A methionine at the very start of the target's chain marked one end of this binding site. Its flexible, oily side chain lay just ahead of a helix that exposed leucines and an isoleucine between charged residues. The target was the large ribosomal subunit protein uL10 from Planctomycetota, or possibly one domain of it, and the binder was a miniprotein of 63 residues. All structures and binding effects here were computed rather than measured, and could be mistaken.

Target sequence: MANELKQLIVKEMISRYRNSNNYLVVGYQGIKALEFDQLRKDLHKKKIFLEIVKNSLMAIAFKEIGFSEINSLFIGPTAIISGSDDPVVIAKETVEWTKKIPALNLRGGFVDRTVLSADHVSQLAKLPTISVLHTQIITSINAPIAGVASAFGSVSRSLAIVLQAVKDEKEKNSK

Starting binder: SPPFSLPDEVEEYIRTYRGDPRMFRMMMRFLAREVLKHIAANGGKATPEELEQLAEFQRLANQ

Here is the predicted structure of the unmutated complex.
Amino acid sequence: MANELKQLIVKEMISRYRNSNNYLVVGYQGIKALEFDQLRKDLHKKKIFLEIVKNSLMAIAFKEIGFSEINSLFIGPTAIISGSDDPVVIAKETVEWTKKIPALNLRGGFVDRTVLSADHVSQLAKLPTISVLHTQIITSINAPIAGVASAFGSVSRSLAIVLQAVKDEKEKNSK
Amino acid sequence: SPPFSLPDEVEEYIRTYRGDPRMFRMMMRFLAREVLKHIAANGGKATPEELEQLAEFQRLANQ
């Protein structure tokens, strides 16, 4: 019974994260149960999911997925924040909640196949969301179509700059 | 034959994932199958408690 259920839990985690491109990793040691439940509820209203993980099962799941490099983030009581295709949305919400709940600490994230530090996630939180840029583009709807394409390119470039900086740091540290 | 019961490790998994609807429903489906296996191992004879457990796990699996 227990071993078979463990395998099903790992299989569900693999299904959930194999094709996910954007999630953050947080620690919650010392958080009050009422605060944690309120955090989960408030994130859920925004289609953002807070999922407690059992680190031993998570390590098995990410080994199967091929992203074992993220396992360094899973130390102590750990949760994953996910649910948006825009990593800036998740980063902004998480950083705001770390200000409200001192026991909630940001450990890093996984964005577009790149493991990010807590500092890189904080940089993402400063970027405009796709929704904000889309609203600005719609407000300029009488503008030529080239203006719309340029605005989407700008968002992609900003994200690419942060991801490239992470990759450059990894190359420098590998040497 | 001994009554159907949950190992401590299984109870721990349920407590860990109770706030995760997709995981929780999967666990309830699994436990319903385990009760059915237990009943089958007893020659298809179920106690009223086992039938109540089965119905509850099936209900929770479909919520």
């Amino acid at each position: 019974m227990a071993n078979e259920l463990k395998q099903l839990i790992v299989k569900e985690m693999i299904s959930r994260y194999r094709n996910s491109n954007n999630y953050l990793v947080v620690g919650y040691q010392g958080i009050k149960a009422l605060e944690f439940d309120q955090l989960r509820k408030d994130l859920h209203k925004k289609k953002i999911f807070l999922e407690i993980v059992k680190n031993s099962l998570m390590a098995i799941a990410f080994k199967e997925i091929g992203f074992s490099e993220i396992n360094s983030l899973f130390i102590g009581p750990t949760a994953i924040i996910s649910g948006s295709d825009d990593p800036v949305v998740i980063a902004k919400e998480t950083v705001e909640w770390t200000k409200k709940i001192p026991a909630l600490n940001l450990r890093g994230g996984f964005v577009d196949r790149t493991v990010l530090s807590a500092d890189h996630v904080s940089q993402l939180a400063k970027l405009p969301t796709i929704s904000v840029l889309h609203t600005q583009i719609i407000t300029s709807i009488n503008a030529p179509i080239a203006g719309v394409a340029s605005a989407f390119g700008s968002v992609s470039r900003s994200l690419a700059i942060v991801l490239q900086a992470v990759k450059d740091e990894k190359e420098k540290n590998s040497k | 034959s001994p009554p159907f019961s949950l190992p401590d490790e299984v109870e721990e998994y349920i407590r860990t994932y109770r706030g995760d609807p997709r995981m929780f429903r999967m666990m309830m489906r699994f436990l319903a199958r385990e009760v059915l296996k237990h009943i089958a191992a007893n020659g298809g004879k179920a106690t009223p408690e086992e039938l109540e457990q089965l119905a509850e796990f099936q209900r929770l699996a479909n919520q």

In the starting model, the binder's opening loop and first two helices gathered around the target's Met1. Binder residues Val10, Tyr13, Tyr17, Met23, Met26, Met27 and Phe30 covered a hydrophobic strip that included the target's Leu5, Leu8 and Ile9, with salt bridges along the margins. Each mutant was made from the best design so far, the incumbent, and compared with it.

The first mutant combined Phe4→Leu and Pro7→Phe, and the predicted verdict was a large loss. Both positions lay in the binder's opening loop, against the target's Met1, and the mutant could not be placed on the target with confidence. Leucine offers less surface than phenylalanine, and removing proline frees the backbone, so either substitution might have loosened the loop around the methionine.

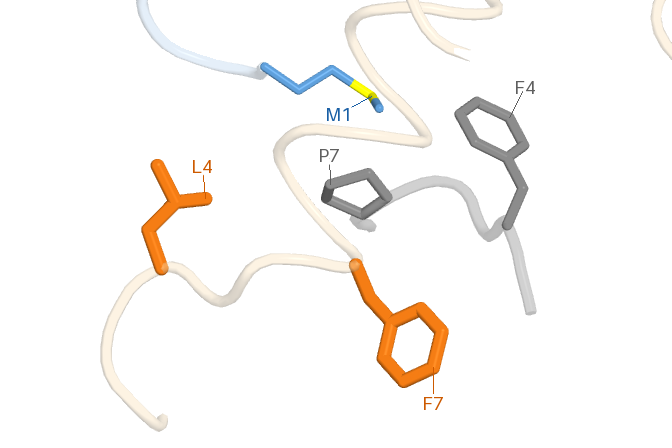
Phe4→Leu and Pro7→Phe overlaid on the earlier pose near the target's Met1, with old side chains gray, new ones orange and target residues blue. Throughout, dashed lines are the polar contacts of just the one model drawn; the text counts only contacts that most of the models share.

For Leu31→Gly, the computed binding call was a large loss. This leucine, in the binder's second helix, only grazed the target's Met1, so direct contact hardly explained why no reliable binding mode remained. Glycine has no side chain to pack and favors helices poorly, which suggested damage to the binder's own fold.

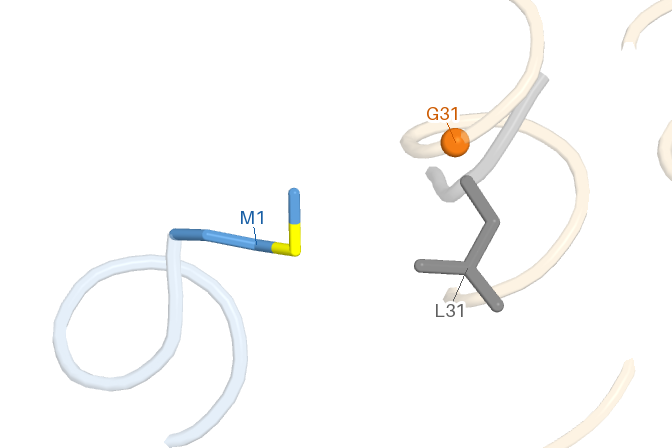
Leu31→Gly overlaid on the earlier pose, beside the target's Met1.

With Arg22→Glu, predicted binding fell sharply. Near the start of the binder's second helix, Arg22 had formed a salt bridge with the target's Glu12 while lying close to the like-charged target Arg16. Reversing the charge might have suited Arg16, but it would also have set one carboxylate against another at Glu12. That repulsion was a plausible reason why the mutant found no convincing position.

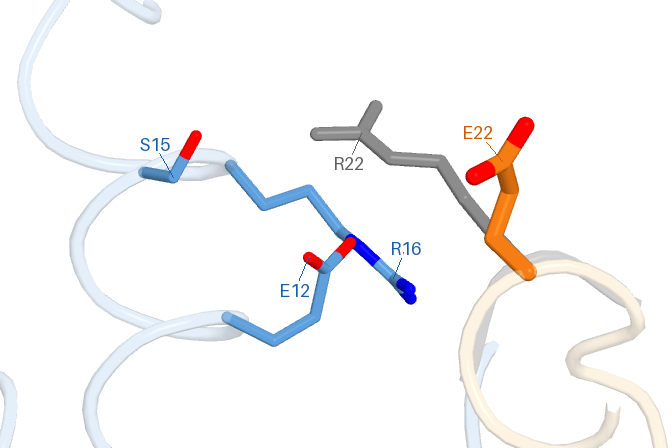
Arg22→Glu overlaid on the earlier pose, with the target's Glu12, Ser15 and Arg16.

Val10→Phe was evaluated next, and the predicted verdict was a large loss. From the binder's first helix, the valine had nestled against the target's Met1, Ala2 and Leu5. Phenylalanine kept the hydrophobic character, yet the modelled complex became uncertain. The space probably fitted a compact side chain and left no room for a ring.

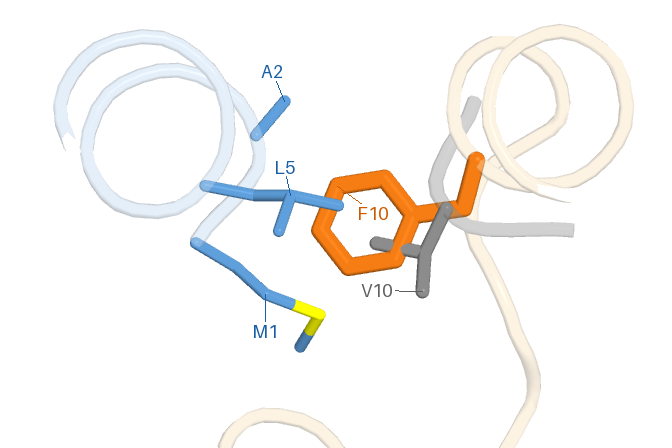
Val10→Phe with the target's Met1, Ala2 and Leu5.

The computed call for Phe4→His together with Glu12→Asp was a heavy loss. The binder's Phe4 had rested on the target's Met1, and the binder's Glu12, in the first helix, had paired with the target's Lys54. Histidine is a more polar neighbor for methionine, while aspartate keeps the charge but shortens its reach. No dependable arrangement emerged, and the two effects could not be separated.

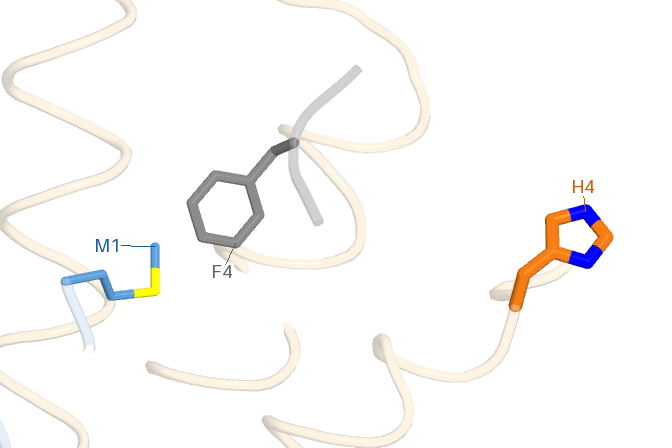
Phe4→His overlaid on the earlier pose, beside the target's Met1.

When Ser5→Leu and Glu34→Lys were made together, predicted binding dropped steeply. In the binder, loop residue Ser5 had only brushed the target's Met1, whereas Glu34 of the second helix lay against it, close to the target's Glu4. On paper, lysine would have turned a repulsion into an attraction and leucine would have added hydrophobic surface. The mutant nevertheless had no trustworthy fit, a result the earlier contacts did not explain.

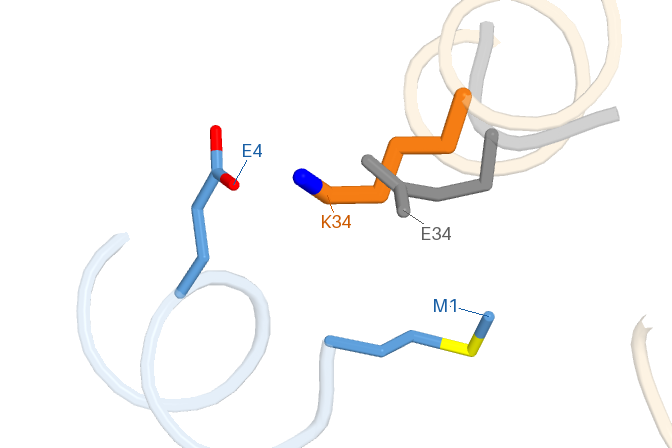
Glu34→Lys overlaid on the earlier pose, with the target's Met1 and Glu4.

For Met27→Ile, the predicted verdict was a gain. This position in the binder's second helix touched the target's Leu5 both before and after, so no new partner accounted for the improvement. A shorter, branched side chain has less freedom to lose on binding and may have sat more neatly against the leucine. This mutant became the incumbent.

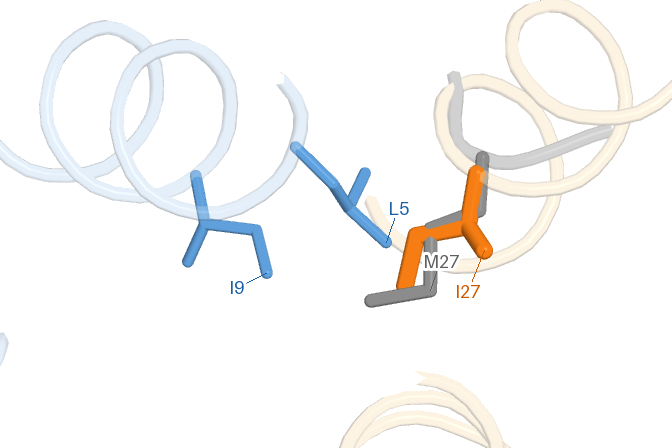
Met27→Ile with the target's Leu5 and Ile9.

The computed binding call for Asp20→Asn with Ile27→Val was a gain. In the loop between the binder's first two helices, Asp20 had formed a salt bridge with the target's Arg16, but sat near the negative target Glu51. Asparagine gave up the bridge, settled against Glu51, and hydrogen-bonded both to it and to the backbone of the target's Ile52. Unlike a carboxylate, an amide can donate hydrogen bonds, which probably suited this strand.

The binder's Val27 kept the contact with the target's Leu5. Elsewhere, binder residues Arg22, Met23 and Met26 picked up contacts with target residues Arg16, Met13 and Glu12, respectively, while the binder's Tyr17 lost touch with Met13. This comparison alone could not divide the credit, and both substitutions passed into the new incumbent.

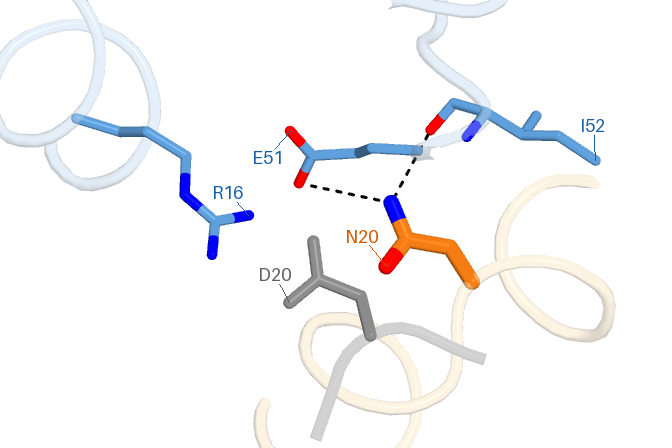
Asp20→Asn with the target's Arg16, Glu51 and Ile52.

With Phe30→Arg and Lys37→Arg, predicted binding went down markedly. In the binder's second helix, Phe30 had spanned the target's Met1, Glu4, Leu5 and Leu8, and Lys37 had formed a salt bridge with Glu4. The mutant's placement was unreliable. Arginine at 37 preserved the charge, so the likelier cause, though not an isolated one, was the charge pushed into a largely hydrophobic patch at 30.

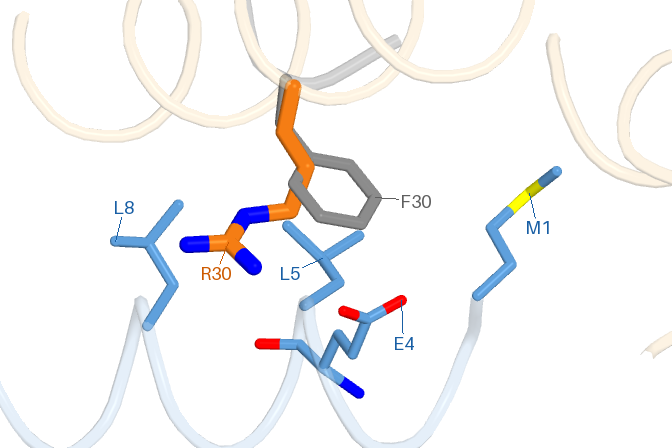
Phe30→Arg overlaid on the earlier pose, with the target's Met1, Glu4, Leu5 and Leu8.

Asn20→Asp was paired with Pro21→Ser, and the predicted verdict was a large loss. Aspartate regained the salt bridge to the target's Arg16, but faced the charge of Glu51 again and lacked the hydrogen bonds to that strand. Pro21, at the start of the binder's second helix, had leaned on the target's Arg40, whereas serine made no lasting contact. The backbone hydrogen bond from the binder's Gly19 to Arg40 also vanished, as did contacts from binder Arg22 to target Arg16 and binder Met23 to target Met13. The whole turn appeared to have loosened.

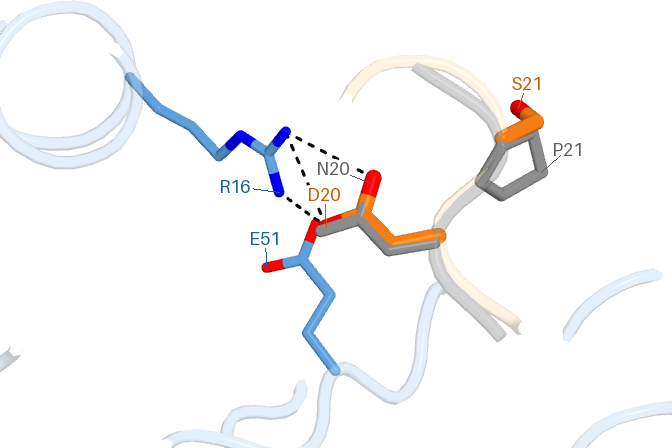
Asn20→Asp and Pro21→Ser, with the earlier binder overlaid on the new pose, beside the target's Arg16 and Glu51.

For Met23→Asn with Phe30→Met, the computed call was a severe loss. The binder's Met23 had covered the target's Ile9, Glu12 and Met13, while Phe30 covered the region around Leu5 and Leu8. A short amide and a flexible chain in place of a broad ring would have thinned the hydrophobic face at both ends. Either could have explained why no well-defined complex was found.

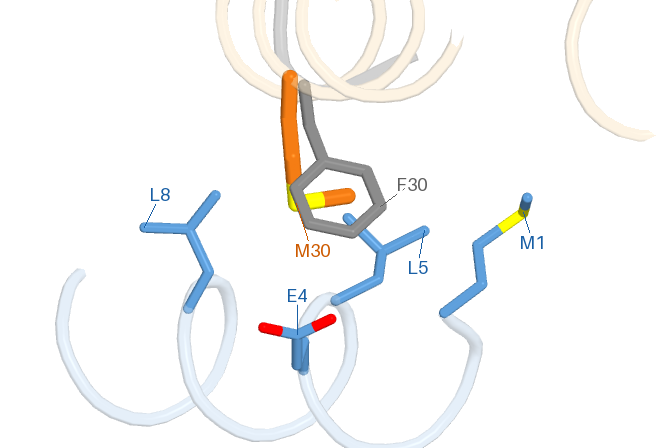
Phe30→Met overlaid on the earlier pose, with the target's Met1, Glu4, Leu5 and Leu8.

When Pro7→Leu and Asn20→Tyr were introduced, predicted binding fell a long way, and the binder's position became doubtful. Leucine removed the rigid ring that had met the target's Met1. Tyrosine was probably too bulky to reproduce the close hydrogen bonding of asparagine to the target's Glu51 and Ile52. Neither substitution could be blamed individually.

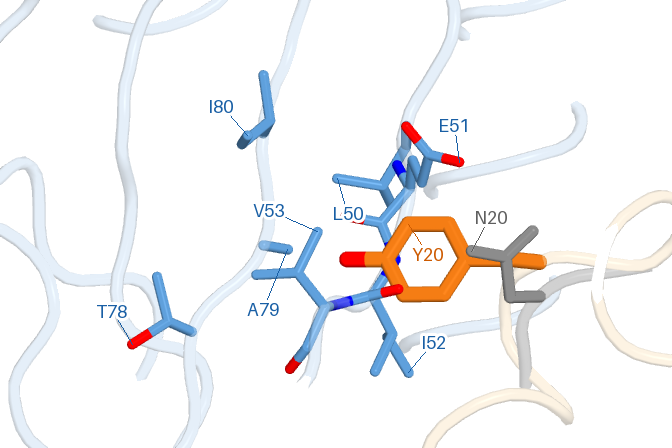
Asn20→Tyr overlaid on the earlier pose, near target residues including Glu51, Ile52 and Val53.

Val10→Asn received a predicted verdict of a large loss. The asparagine still reached the target's Leu5 but lost valine's contacts with Met1 and Ala2. Since it is close to valine in size, polarity was the likely problem. Taken with the phenylalanine mutant, this implied that binder position 10 needed to be both small and hydrophobic.

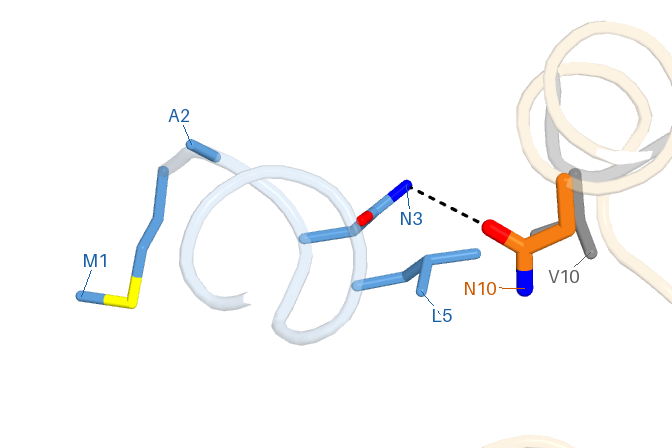
Val10→Asn with the target's Met1, Ala2, Asn3 and Leu5.

The computed binding call for Tyr17→Phe was essentially no change. Without its hydroxyl, this ring in the binder's first helix kept the target's Ile9 and added Met13. The binder's Gly19 gained a backbone hydrogen bond to target Ile52, Val27 reached target Ile9, and Asn20 traded its hydrogen bond to target Glu51 for one to Arg16. Meanwhile, binder Met23 left target Met13, and binder Lys37 lost its bridge to target Glu4. These shifts apparently balanced, and the incumbent kept its tyrosine.

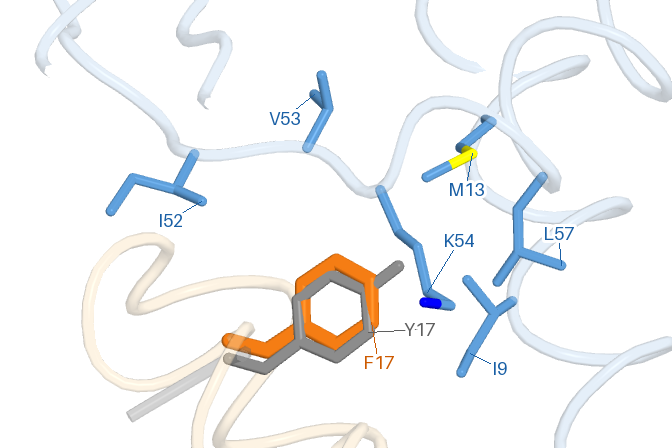
Tyr17→Phe with target residues including Ile9, Met13 and Ile52.

With Asn20→Asp alone, predicted binding went down. The salt bridge to the target's Arg16 returned, along with the repulsion from Glu51, and the hydrogen bonds to Glu51 and Ile52 disappeared. The binder's Gly19, Arg22 and Met26 also lost contacts with the target's Arg40, Arg16 and Glu12, respectively. Because Val27 stayed in place, this mutant showed that asparagine itself was preferred. The loss was milder than with Pro21→Ser included, suggesting that the proline contributed too.

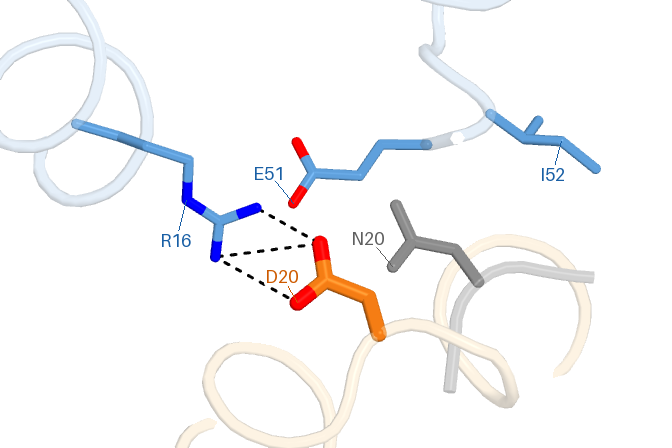
Asn20→Asp with the target's Arg16, Glu51 and Ile52.

For Arg15→Glu, the predicted verdict was neutral. Neither side chain at this position in the binder's first helix made a persistent contact with the target, which probably explained why a full charge reversal mattered so little. The incumbent was retained.

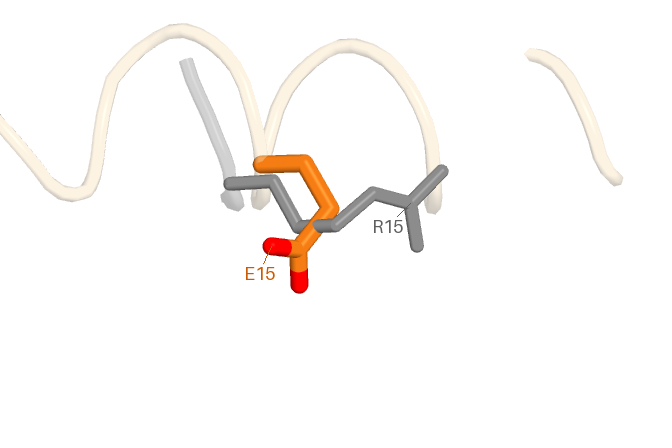
Arg15→Glu, with no target residue close enough to be drawn.

The best design overall carried Asp20→Asn and Met27→Val, the latter reached by way of isoleucine. It was predicted to bind far better than the starting binder, with a confidently modelled interface.

Final binder: SPPFSLPDEVEEYIRTYRGNPRMFRMVMRFLAREVLKHIAANGGKATPEELEQLAEFQRLANQ

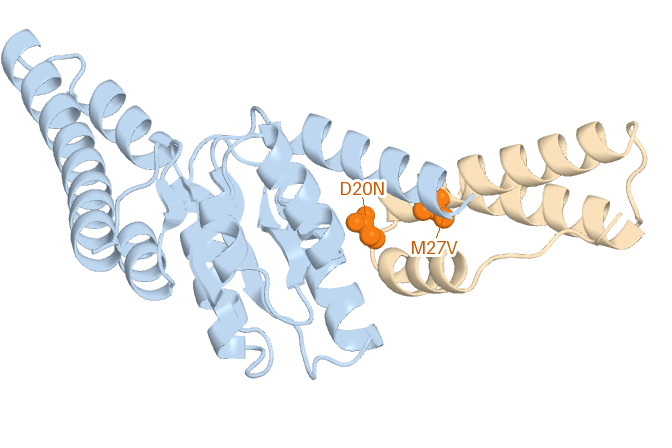
The final complex, with the target pale blue, the binder pale orange and side chains that differ from the start as orange spheres.

The predictions favored a closely fitted hydrophobic face over the target's Met1, Leu5, Leu8 and Ile9. On the binder, this meant a small nonpolar residue at 10, a compact branched one at 27, and an aromatic ring at 17, with or without a hydroxyl. They also favored keeping Phe4, Pro7, Met23 and Phe30, although these were only changed in pairs, and Leu31, probably for the fold. Binder Tyr13 and Met26 made broad contacts but went untested.

At the polar edge, the predictions favored a small neutral amide at binder position 20, facing the target's Glu51 and Ile52, followed by proline against the target's Arg40. Binder position 15 tolerated either charge. The features to avoid were bulk or polarity at 10, glycine at 31, and an acid at 20 or 22, where a nearby target arginine offered attraction but a target glutamate lay close as well.